Side-chain preferences of a nanobody modelled against a surface-adhesin E family protein

The surface covered by the starting nanobody (VHH) is a stretch of β-strands, with adjoining loops and one end of a helix, on a surface-adhesin E family protein from Paraburkholderia dipogonis. The strands and helix offer aliphatic side chains, while the loops supply acidic groups and exposed backbone. Nothing here is measured experimentally: structures are predicted, and each effect is judged from the computed interface.

The target sequence, possibly one domain of the protein, is: MIKLAITLTLVGATQLAHAAEWELYSRGSDMSVFVATDRIVRNGDYVETWQKFIYDKPQRTGKKPYNYSIDQITVYCNPAGYALRLHSITYYTKGGNSVDSISGDGPWENIVPDSIAEGVVTRVCRQ

The starting nanobody is: QVQLQESGGGLVQPGGSLRLSCAASGTTLSSYMVGWYRQAPGKERELVASIIFDGSASYAESVEGRFTISRDNVKNTLYLQMNSLKPEDTAMYYCRDILGDSWGQGTQVTVSS

Backbone model:
Amino acid sequence: MIKLAITLTLVGATQLAHAAEWELYSRGSDMSVFVATDRIVRNGDYVETWQKFIYDKPQRTGKKPYNYSIDQITVYCNPAGYALRLHSITYYTKGGNSVDSISGDGPWENIVPDSIAEGVVTRVCRQ
Amino acid sequence: QVQLQESGGGLVQPGGSLRLSCAASGTTLSSYMVGWYRQAPGKERELVASIIFDGSASYAESVEGRFTISRDNVKNTLYLQMNSLKPEDTAMYYCRDILGDSWGQGTQVTVSS
């Protein structure tokens, strides 16, 4: 064990960031939606995180095909009225190559009961 | 809950045009993940076009260059302009608000020579 500790010191100096932990929070008719539960940043009632849409079949943005997107979002975690705001969308091929991206703050959008987006509240908002 | 009602379908000859409308009520259309789907007899439902809050649109390869999706936030309405229609475009067309988990009831488009 002491020998492994010395070996890990040489390897550990270059430890890379871990992949996000994606948790399924909703399923639509042709896609699944995940939230990055290990990438949550809280500031009062606001929760910043990422969501991933994985489509059953390739989609297109203009002429470029994509298989999933990753969105930067903020969730407003107030029981008087939950809301979601999109900050960016990045589109990826199945192999993980970025094919397009959109950045720009969208408007706040109320989370409608029984919507796909409502599932994010139970995953990222404190009860 | 958002309620969606499609209109504008009909019978048209090949090469013709139609404009579909999807009126939303109950609440506003979502800022993103709204679009048009279609289902031909004996086929799976497929995404035709989608649009997000900044006007960026995405199209199925089979309709690119012929169809244009748009939205009018004042009227709370989603549109699909369909030009150069082909017999393979014959389908029931549905609008969808993905975040609202809402589908319209559909409007039939038939392209027949």

Numbering is sequential along each chain and follows no antibody scheme. In the binder's first recognition loop, CDR1, Ser30 and Ser31 hydrogen-bond to target Glu109, while Tyr32 bonds to target Gln51 and lies against Leu84 and Leu86. In CDR2, Ile52 meets target Ile102, and Phe53 covers target Leu86 and Gly104 to Gly106. In CDR3, Arg96 forms a salt bridge with target Asp30, and Leu99 and Asp101 touch target Ala117 and Ile116, respectively. Framework Glu44 pairs with target Lys57.

All substitutions are in the binder. Each variant is built on, and compared with, the working design, meaning the best so far, and its substitutions are carried forward only where stated.

1. The variant p.Tyr32Trp + p.Ile52Phe + p.Asp54Tyr is predicted to be harmful. It enlarges the ring lying on target Leu84 and Leu86 and introduces aromatics near target Ile102. Crowding is plausible, but the variant has no reliable modelled pose, so its contacts are unknown.

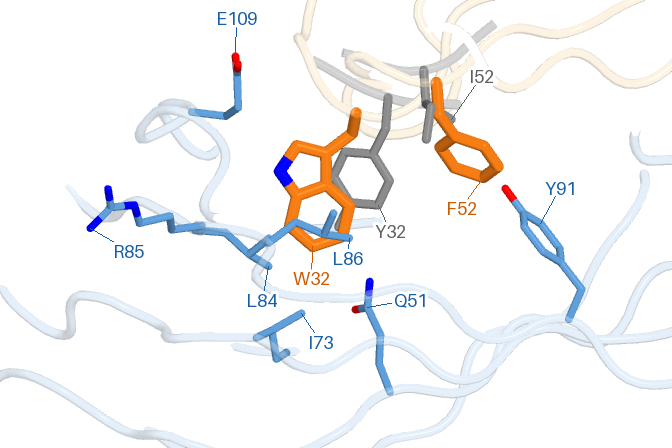
Close-up of p.Tyr32Trp + p.Ile52Phe, with old side chains gray, new ones orange and target residues, including Gln51, Leu84 and Leu86, blue. Throughout, dashed lines are the polar contacts of just the one model drawn; the text counts only contacts that most of the models share.

2. The calculation disfavors p.Tyr32Phe + p.Phe53Tyr + p.Ser56Ile. Binder position 32 loses the hydroxyl that bonds to target Gln51, the ring over target Leu86 and Gly104 gains one, and position 56 has no lasting contact to lose. The complex is too uncertain to separate these effects.

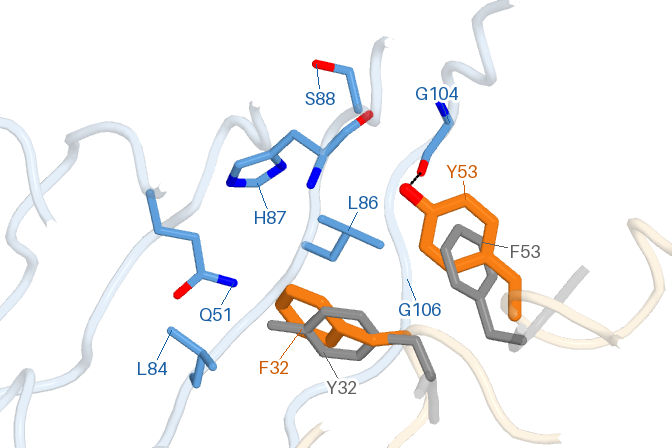
The substitutions p.Tyr32Phe + p.Phe53Tyr with target Gln51, Leu86 and Gly104.

3. With p.Ser31Arg + p.Leu99Phe, the nanobody is predicted to bind more weakly. A long cation replaces the serine bonded to target Glu109, and a ring replaces the leucine on target Ala117. Arginine might seem suited to a neighboring glutamate, but no dependable structure emerges to support that pairing.

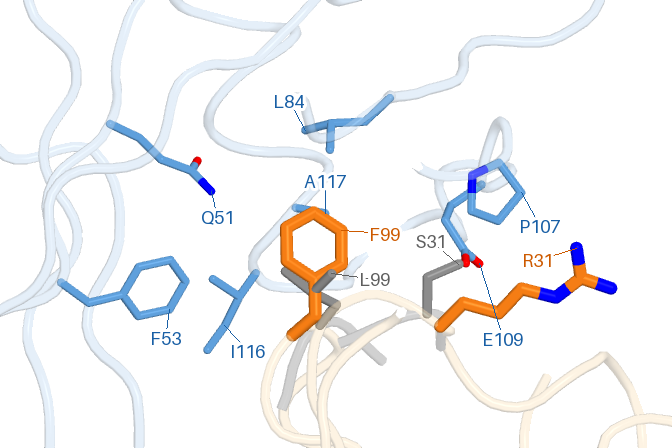
View of p.Ser31Arg + p.Leu99Phe with target Pro107, Glu109 and Ala117.

4. The pair p.Phe53Leu + p.Leu99Thr is predicted to be deleterious. CDR2 loses its flat ring over target Gly104 to Gly106, and a smaller, polar residue replaces the leucine at target Ala117. Reduced nonpolar packing is a reasonable inference, although the new arrangement is unresolved.

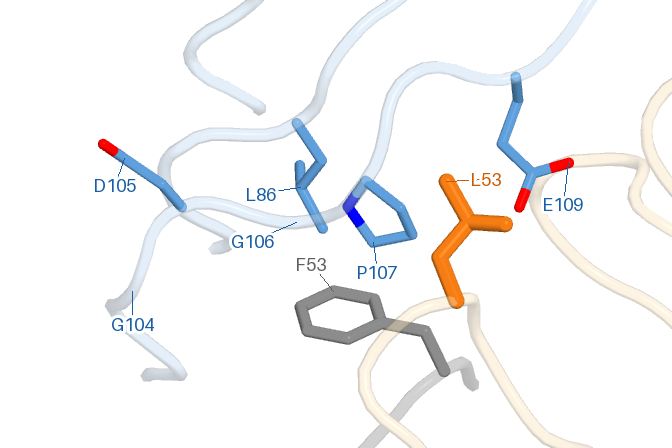
The substitution p.Phe53Leu with target Leu86 and Gly104 to Gly106.

5. Weaker binding is predicted for p.Tyr32Ser + p.Asp101Asn. Serine is probably too short to replace the tyrosine ring on target Leu84 and Leu86, and asparagine removes a charge beside target Ile116. The binder cannot be placed reliably, leaving either substitution a possible cause.

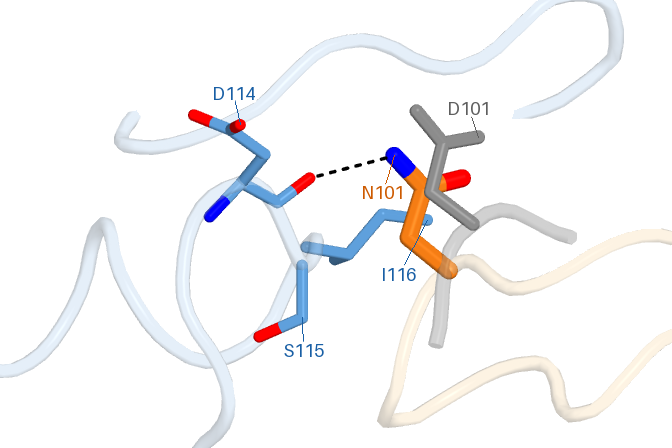
Close-up of p.Asp101Asn with target Asp114, Ser115 and Ile116.

6. The combination p.Tyr32Arg + p.Ser58Gly is disfavored by the calculation. Arginine brings charge to a position facing target leucines, and glycine may loosen CDR2 where serine only grazes target Thr61 and Gly62. Without a trustworthy pose, both explanations remain conjecture.

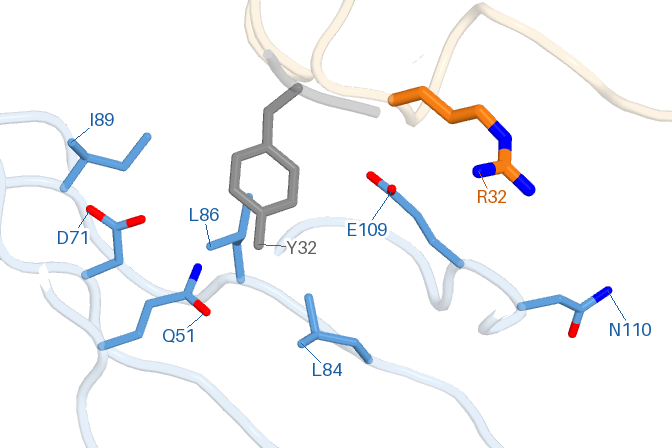
View of p.Tyr32Arg with target Gln51, Leu84 and Leu86.

7. The variant p.Ser31Leu + p.Gly100Glu is predicted to be helpful and becomes the working design. Binder Leu31 trades serine's side-chain bond to target Glu109 for packing, keeping the backbone bond. Binder Glu100 hydrogen-bonds to target Ser115 and the Ile116 backbone at the start of a helix, where free amide groups commonly welcome a carboxylate. Either change may contribute. Binder Tyr32 loses its bond to target Gln51 and now bonds to Ser69 and Asp71.

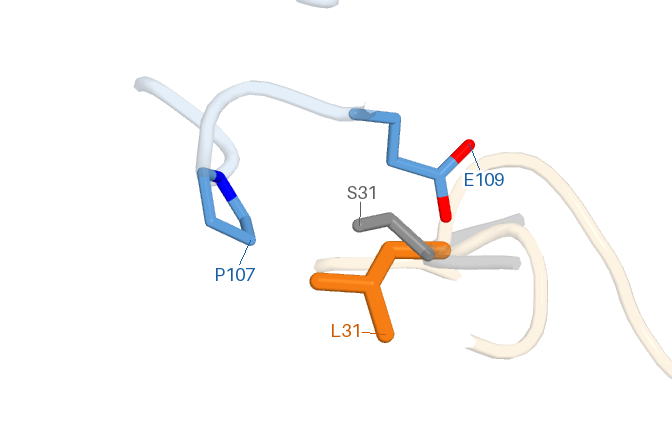
The substitution p.Ser31Leu with target Pro107 and Glu109.

8. A deleterious effect is predicted for p.Leu29Ile + p.Ser30Asn. Binder Asn30 preserves the hydrogen bond to target Glu109, whereas Ile29 loses a marginal contact with it. Binder Tyr32 shifts its packing from target Asp71 and Ile89 to Leu84 and Glu109, suggesting that the substitutions alter how CDR1 sits.

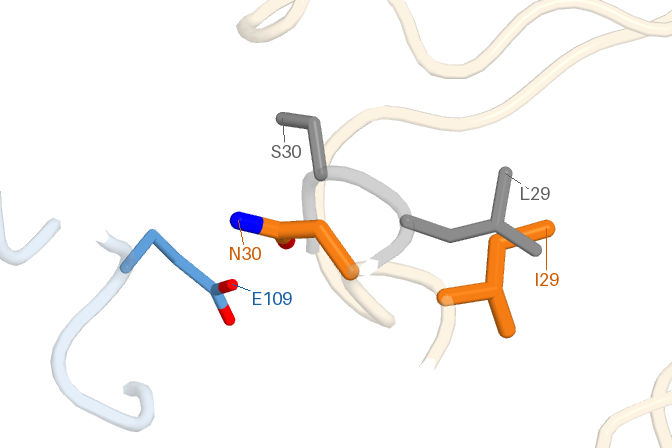
Close-up of p.Leu29Ile + p.Ser30Asn with target Glu109.

9. Introducing p.Ser30Arg + p.Glu100Tyr is predicted to be harmful. Binder Arg30 loses the bond to target Glu109. Tyr100 exchanges glutamate's bonds at the target helix for one to the Asn110 backbone and packing on Val112 and Ser115. Binder Tyr32 and Asp54 also lose packing, so the cost may be distributed.

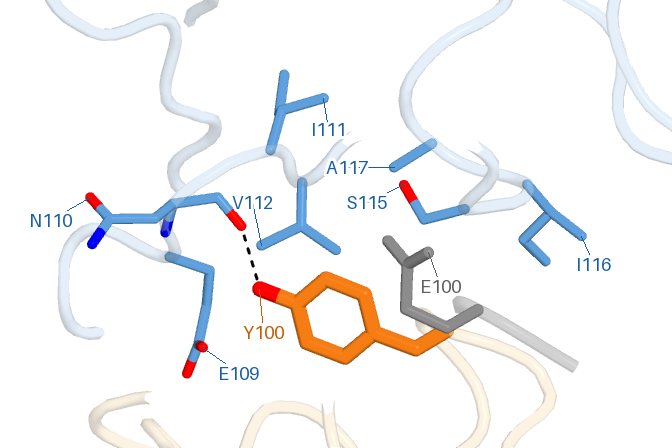
View of p.Glu100Tyr with target Asn110, Val112, Ser115 and Ile116.

10. The calculation strongly disfavors p.Leu29Asn + p.Phe53Leu + p.Leu99Ile. Binder Leu29 scarcely reaches the target and Leu99 touches its Ala117, but binder Phe53 spreads across target Leu86, Ile89, Gly104 and Gly106. No credible pose remains. The recurrence of p.Phe53Leu from variant 4 suggests that the ring matters, without isolating it.

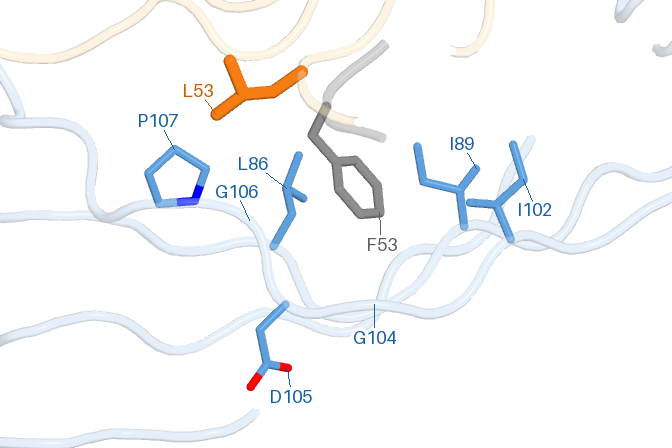
The substitution p.Phe53Leu, laid onto the earlier design's pose, with target Leu86, Ile89 and Gly104.

11. With p.Tyr32Asp + p.Asp101Glu, the nanobody is predicted to bind far more weakly. Binder Tyr32 normally lies against target Phe53, Leu86 and Ile89 and bonds to Ser69 and Asp71. Aspartate would forfeit that packing and could repel Asp71, while lengthening binder Asp101 could disturb its bonds to target Ser29. The new geometry is too uncertain to confirm either.

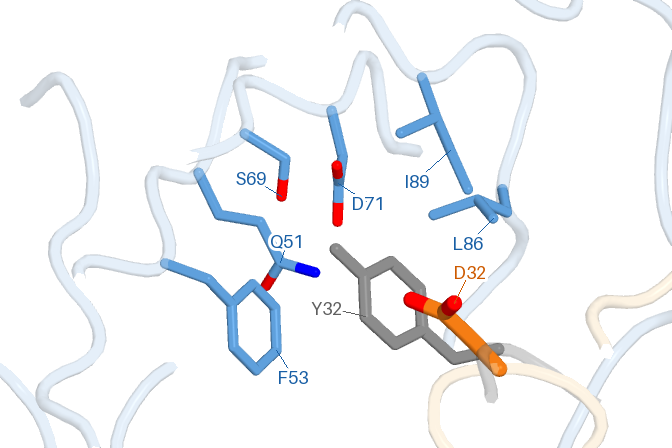
Close-up of p.Tyr32Asp with target Phe53, Ser69, Asp71 and Leu86.

12. The set p.Ser30His + p.Ser58Leu + p.Asp101Tyr is predicted to be highly deleterious. Each replaces a small hydrogen-bonding residue: Ser30 bonds to target Glu109, Ser58 to the target backbone at Arg60 and Gly62, and Asp101 to target Ser29. The combined bulk may fit poorly, though no reliable complex is obtained.

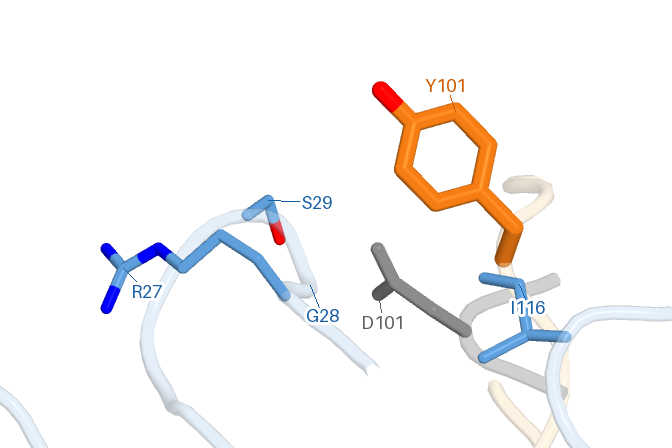
The substitution p.Asp101Tyr, laid onto the earlier design's pose, with target Gly28 and Ser29.

13. The pair p.Ser30Val + p.Ile98Val is predicted to be neutral and is not retained. Binder Val30 gives up the hydrogen bond to target Glu109, which therefore appears dispensable. Val98, like isoleucine, only brushes target Met31 and Phe53, and it also grazes Tyr55.

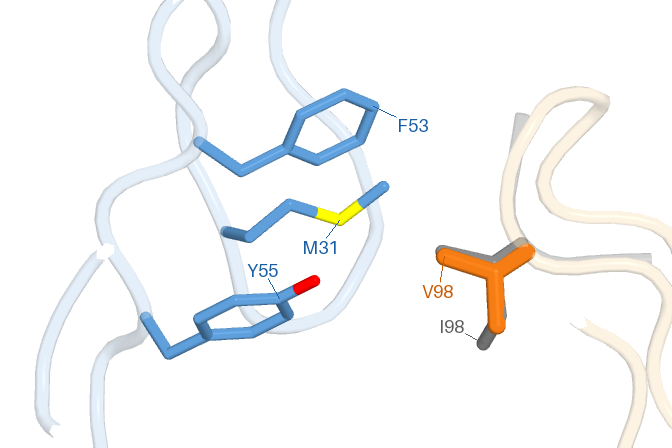
View of p.Ile98Val with target Met31, Phe53 and Tyr55.

14. Combining p.Leu31Ala + p.Tyr32Phe is predicted to be harmless, with no gain. Binder Ala31 keeps its contact with target Pro107 and its backbone bond to Glu109. Phe32 retains packing on target Leu86 but cannot bond to Ser69 or Asp71. In this background, the ring seems to matter more than its hydroxyl.

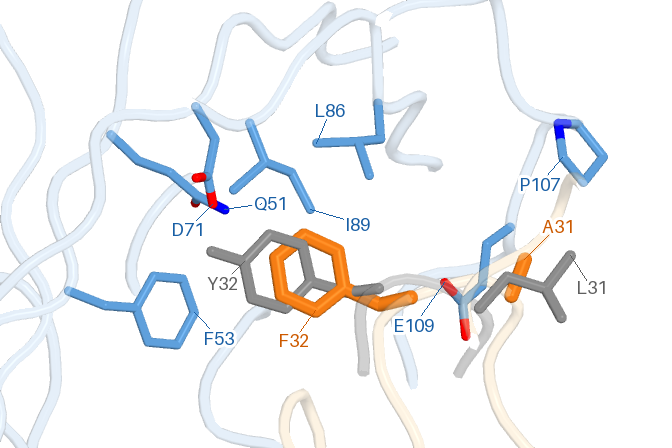
The substitutions p.Leu31Ala + p.Tyr32Phe with target Asp71, Leu86, Pro107 and Glu109.

15. The calculation neither favors nor disfavors p.Leu31Asn + p.Met33Ile. Binder Asn31 adds a side-chain bond to target Glu109 as Ser30 loses its own, and Ile33 settles against target Ile89 as binder Tyr32 and Phe53 leave it. Contacts apparently change hands without net benefit.

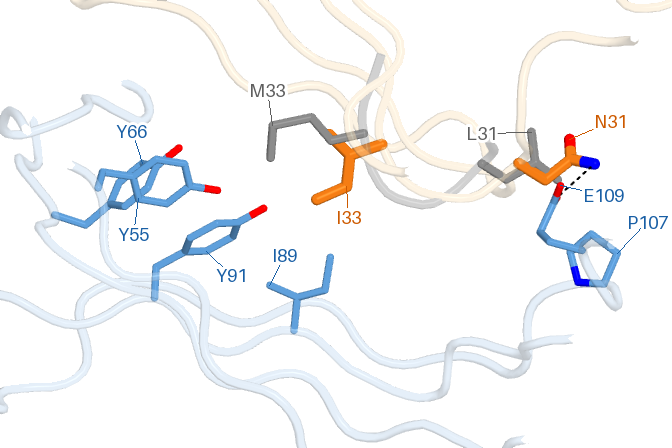
Close-up of p.Leu31Asn + p.Met33Ile with target Ile89, Pro107 and Glu109.

16. Tighter binding is predicted for p.Thr28Phe + p.Asp54Asn + p.Ser58Glu, which becomes the working design. Local contacts do not explain this: binder Phe28 has no steady partner, Asn54 loosens from target Ile102, and Glu58 loses serine's bonds to the target backbone. The pose shifts, however, bringing binder Tyr32 against target Pro107 and Glu109 and breaking its bond to Asp71.

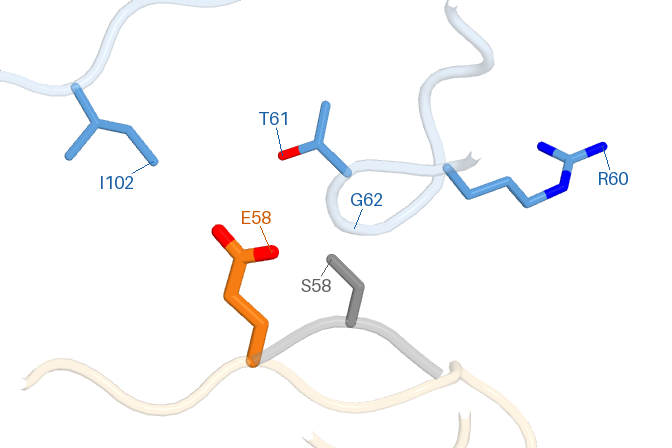
View of p.Ser58Glu with target Arg60, Thr61, Gly62 and Ile102.

17. A neutral effect is predicted for p.Ser30Arg + p.Glu100Gln. Binder Arg30 remains peripheral. Gln100 keeps the bond to target Ser115 and adds others to Glu109 and the backbone of Asn110 and Val112. Losses elsewhere, including a salt bridge from binder Glu61 to target Lys63, may offset these additions.

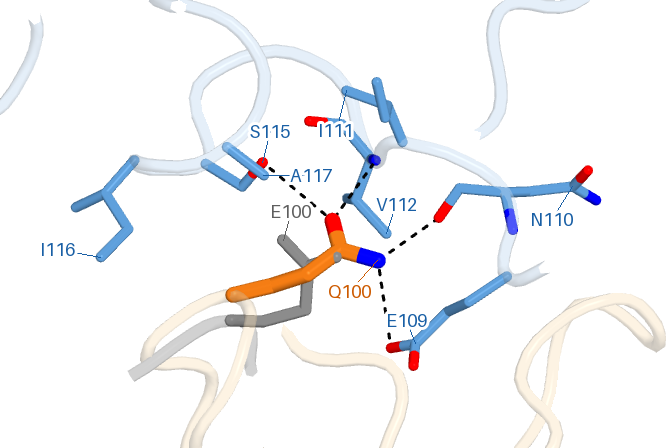
The substitution p.Glu100Gln with target Glu109, Asn110, Val112 and Ser115.

18. The variant p.Val34Thr + p.Leu99Trp is predicted to be highly beneficial and becomes the working design. Binder Leu99 rests only on target Glu109 beforehand, whereas Trp99 lies among target Gln51, Phe53, Leu84, Ile116, Ala117 and Val120 and hydrogen-bonds to Tyr25. The indole appears to fill a largely nonpolar pocket between strands and helix while satisfying its own NH group. The pose shifts, and binder Phe28 now meets target Glu109 and Val112. Binder position 34 has no steady contact before or after, though it could act indirectly.

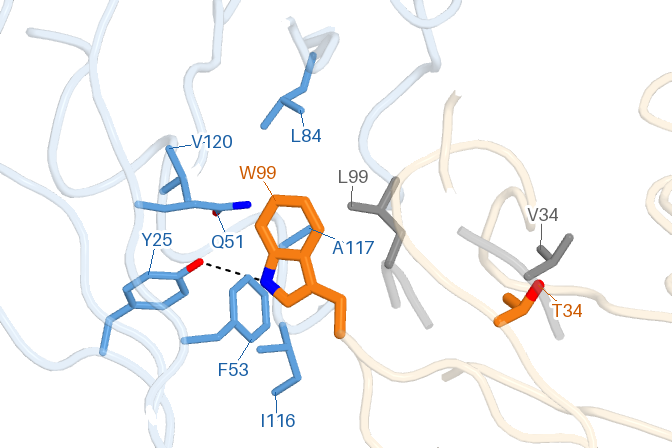
Close-up of p.Val34Thr + p.Leu99Trp with target Tyr25, Phe53, Leu84, Ile116 and Val120.

19. The pair p.Leu31Asn + p.Trp99Leu is predicted to be very harmful. Binder Asn31 bonds to target Glu109 but lacks leucine's contact with Leu84. Leu99 reaches only target Phe53, and binder Phe28 loses its packing. Since Asn31 is tolerated in variant 15, albeit in an earlier pose, losing the indole is the likelier cause.

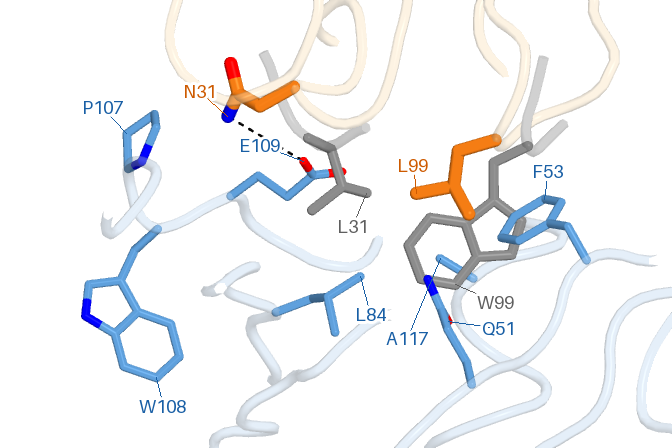
View of p.Leu31Asn + p.Trp99Leu with target Phe53, Leu84, Pro107 and Glu109.

The best design overall is variant 18, which the calculation strongly favors over the start and models with a confident interface. It carries p.Thr28Phe + p.Ser31Leu + p.Val34Thr + p.Asp54Asn + p.Ser58Glu + p.Leu99Trp + p.Gly100Glu.

Its sequence is: QVQLQESGGGLVQPGGSLRLSCAASGTFLSLYMTGWYRQAPGKERELVASIIFNGSAEYAESVEGRFTISRDNVKNTLYLQMNSLKPEDTAMYYCRDIWEDSWGQGTQVTVSS

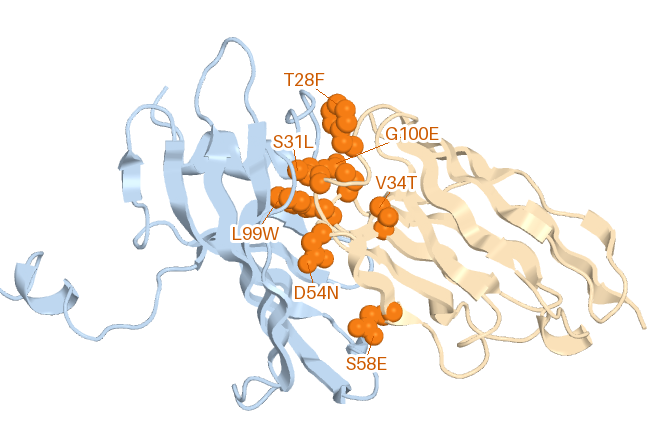
The whole final complex, with the target pale blue, the binder pale orange and side chains that differ from the start as orange spheres.

The predictions favor an interface built around aromatic binder residues: tryptophan at 99 between the target's strands and helix, tyrosine at 32 over target Leu86 and Ile89, and phenylalanine at 53 across target Leu86 to Ile89 and the adjoining loop. Phenylalanine is also tolerated at 32 in one background. Because the substitutions come in groups, these individual preferences are inferences.

Around this center, the favored binder offers polar groups to the target's loops and backbone. Glu100 meets the start of the helix, with glutamine tolerated in an earlier pose. Asp101 bonds to target Ser29 despite the like charge of nearby target Asp30, with which binder Arg96 pairs, and Glu58 reaches target Thr61 and Gly62. Binder Phe28, Leu31 and Ile52 add nonpolar packing, although position 31, like 30, accepts several side chains.

The calculation disfavors combinations that reduce binder Trp99 or Phe53 to leucine, put a small, charged or bulkier residue at 32, or replace Asp101. Extra hydrogen bonds around target Glu109 bring no dependable predicted gain, so the predictions give priority to preserving the aromatic packing.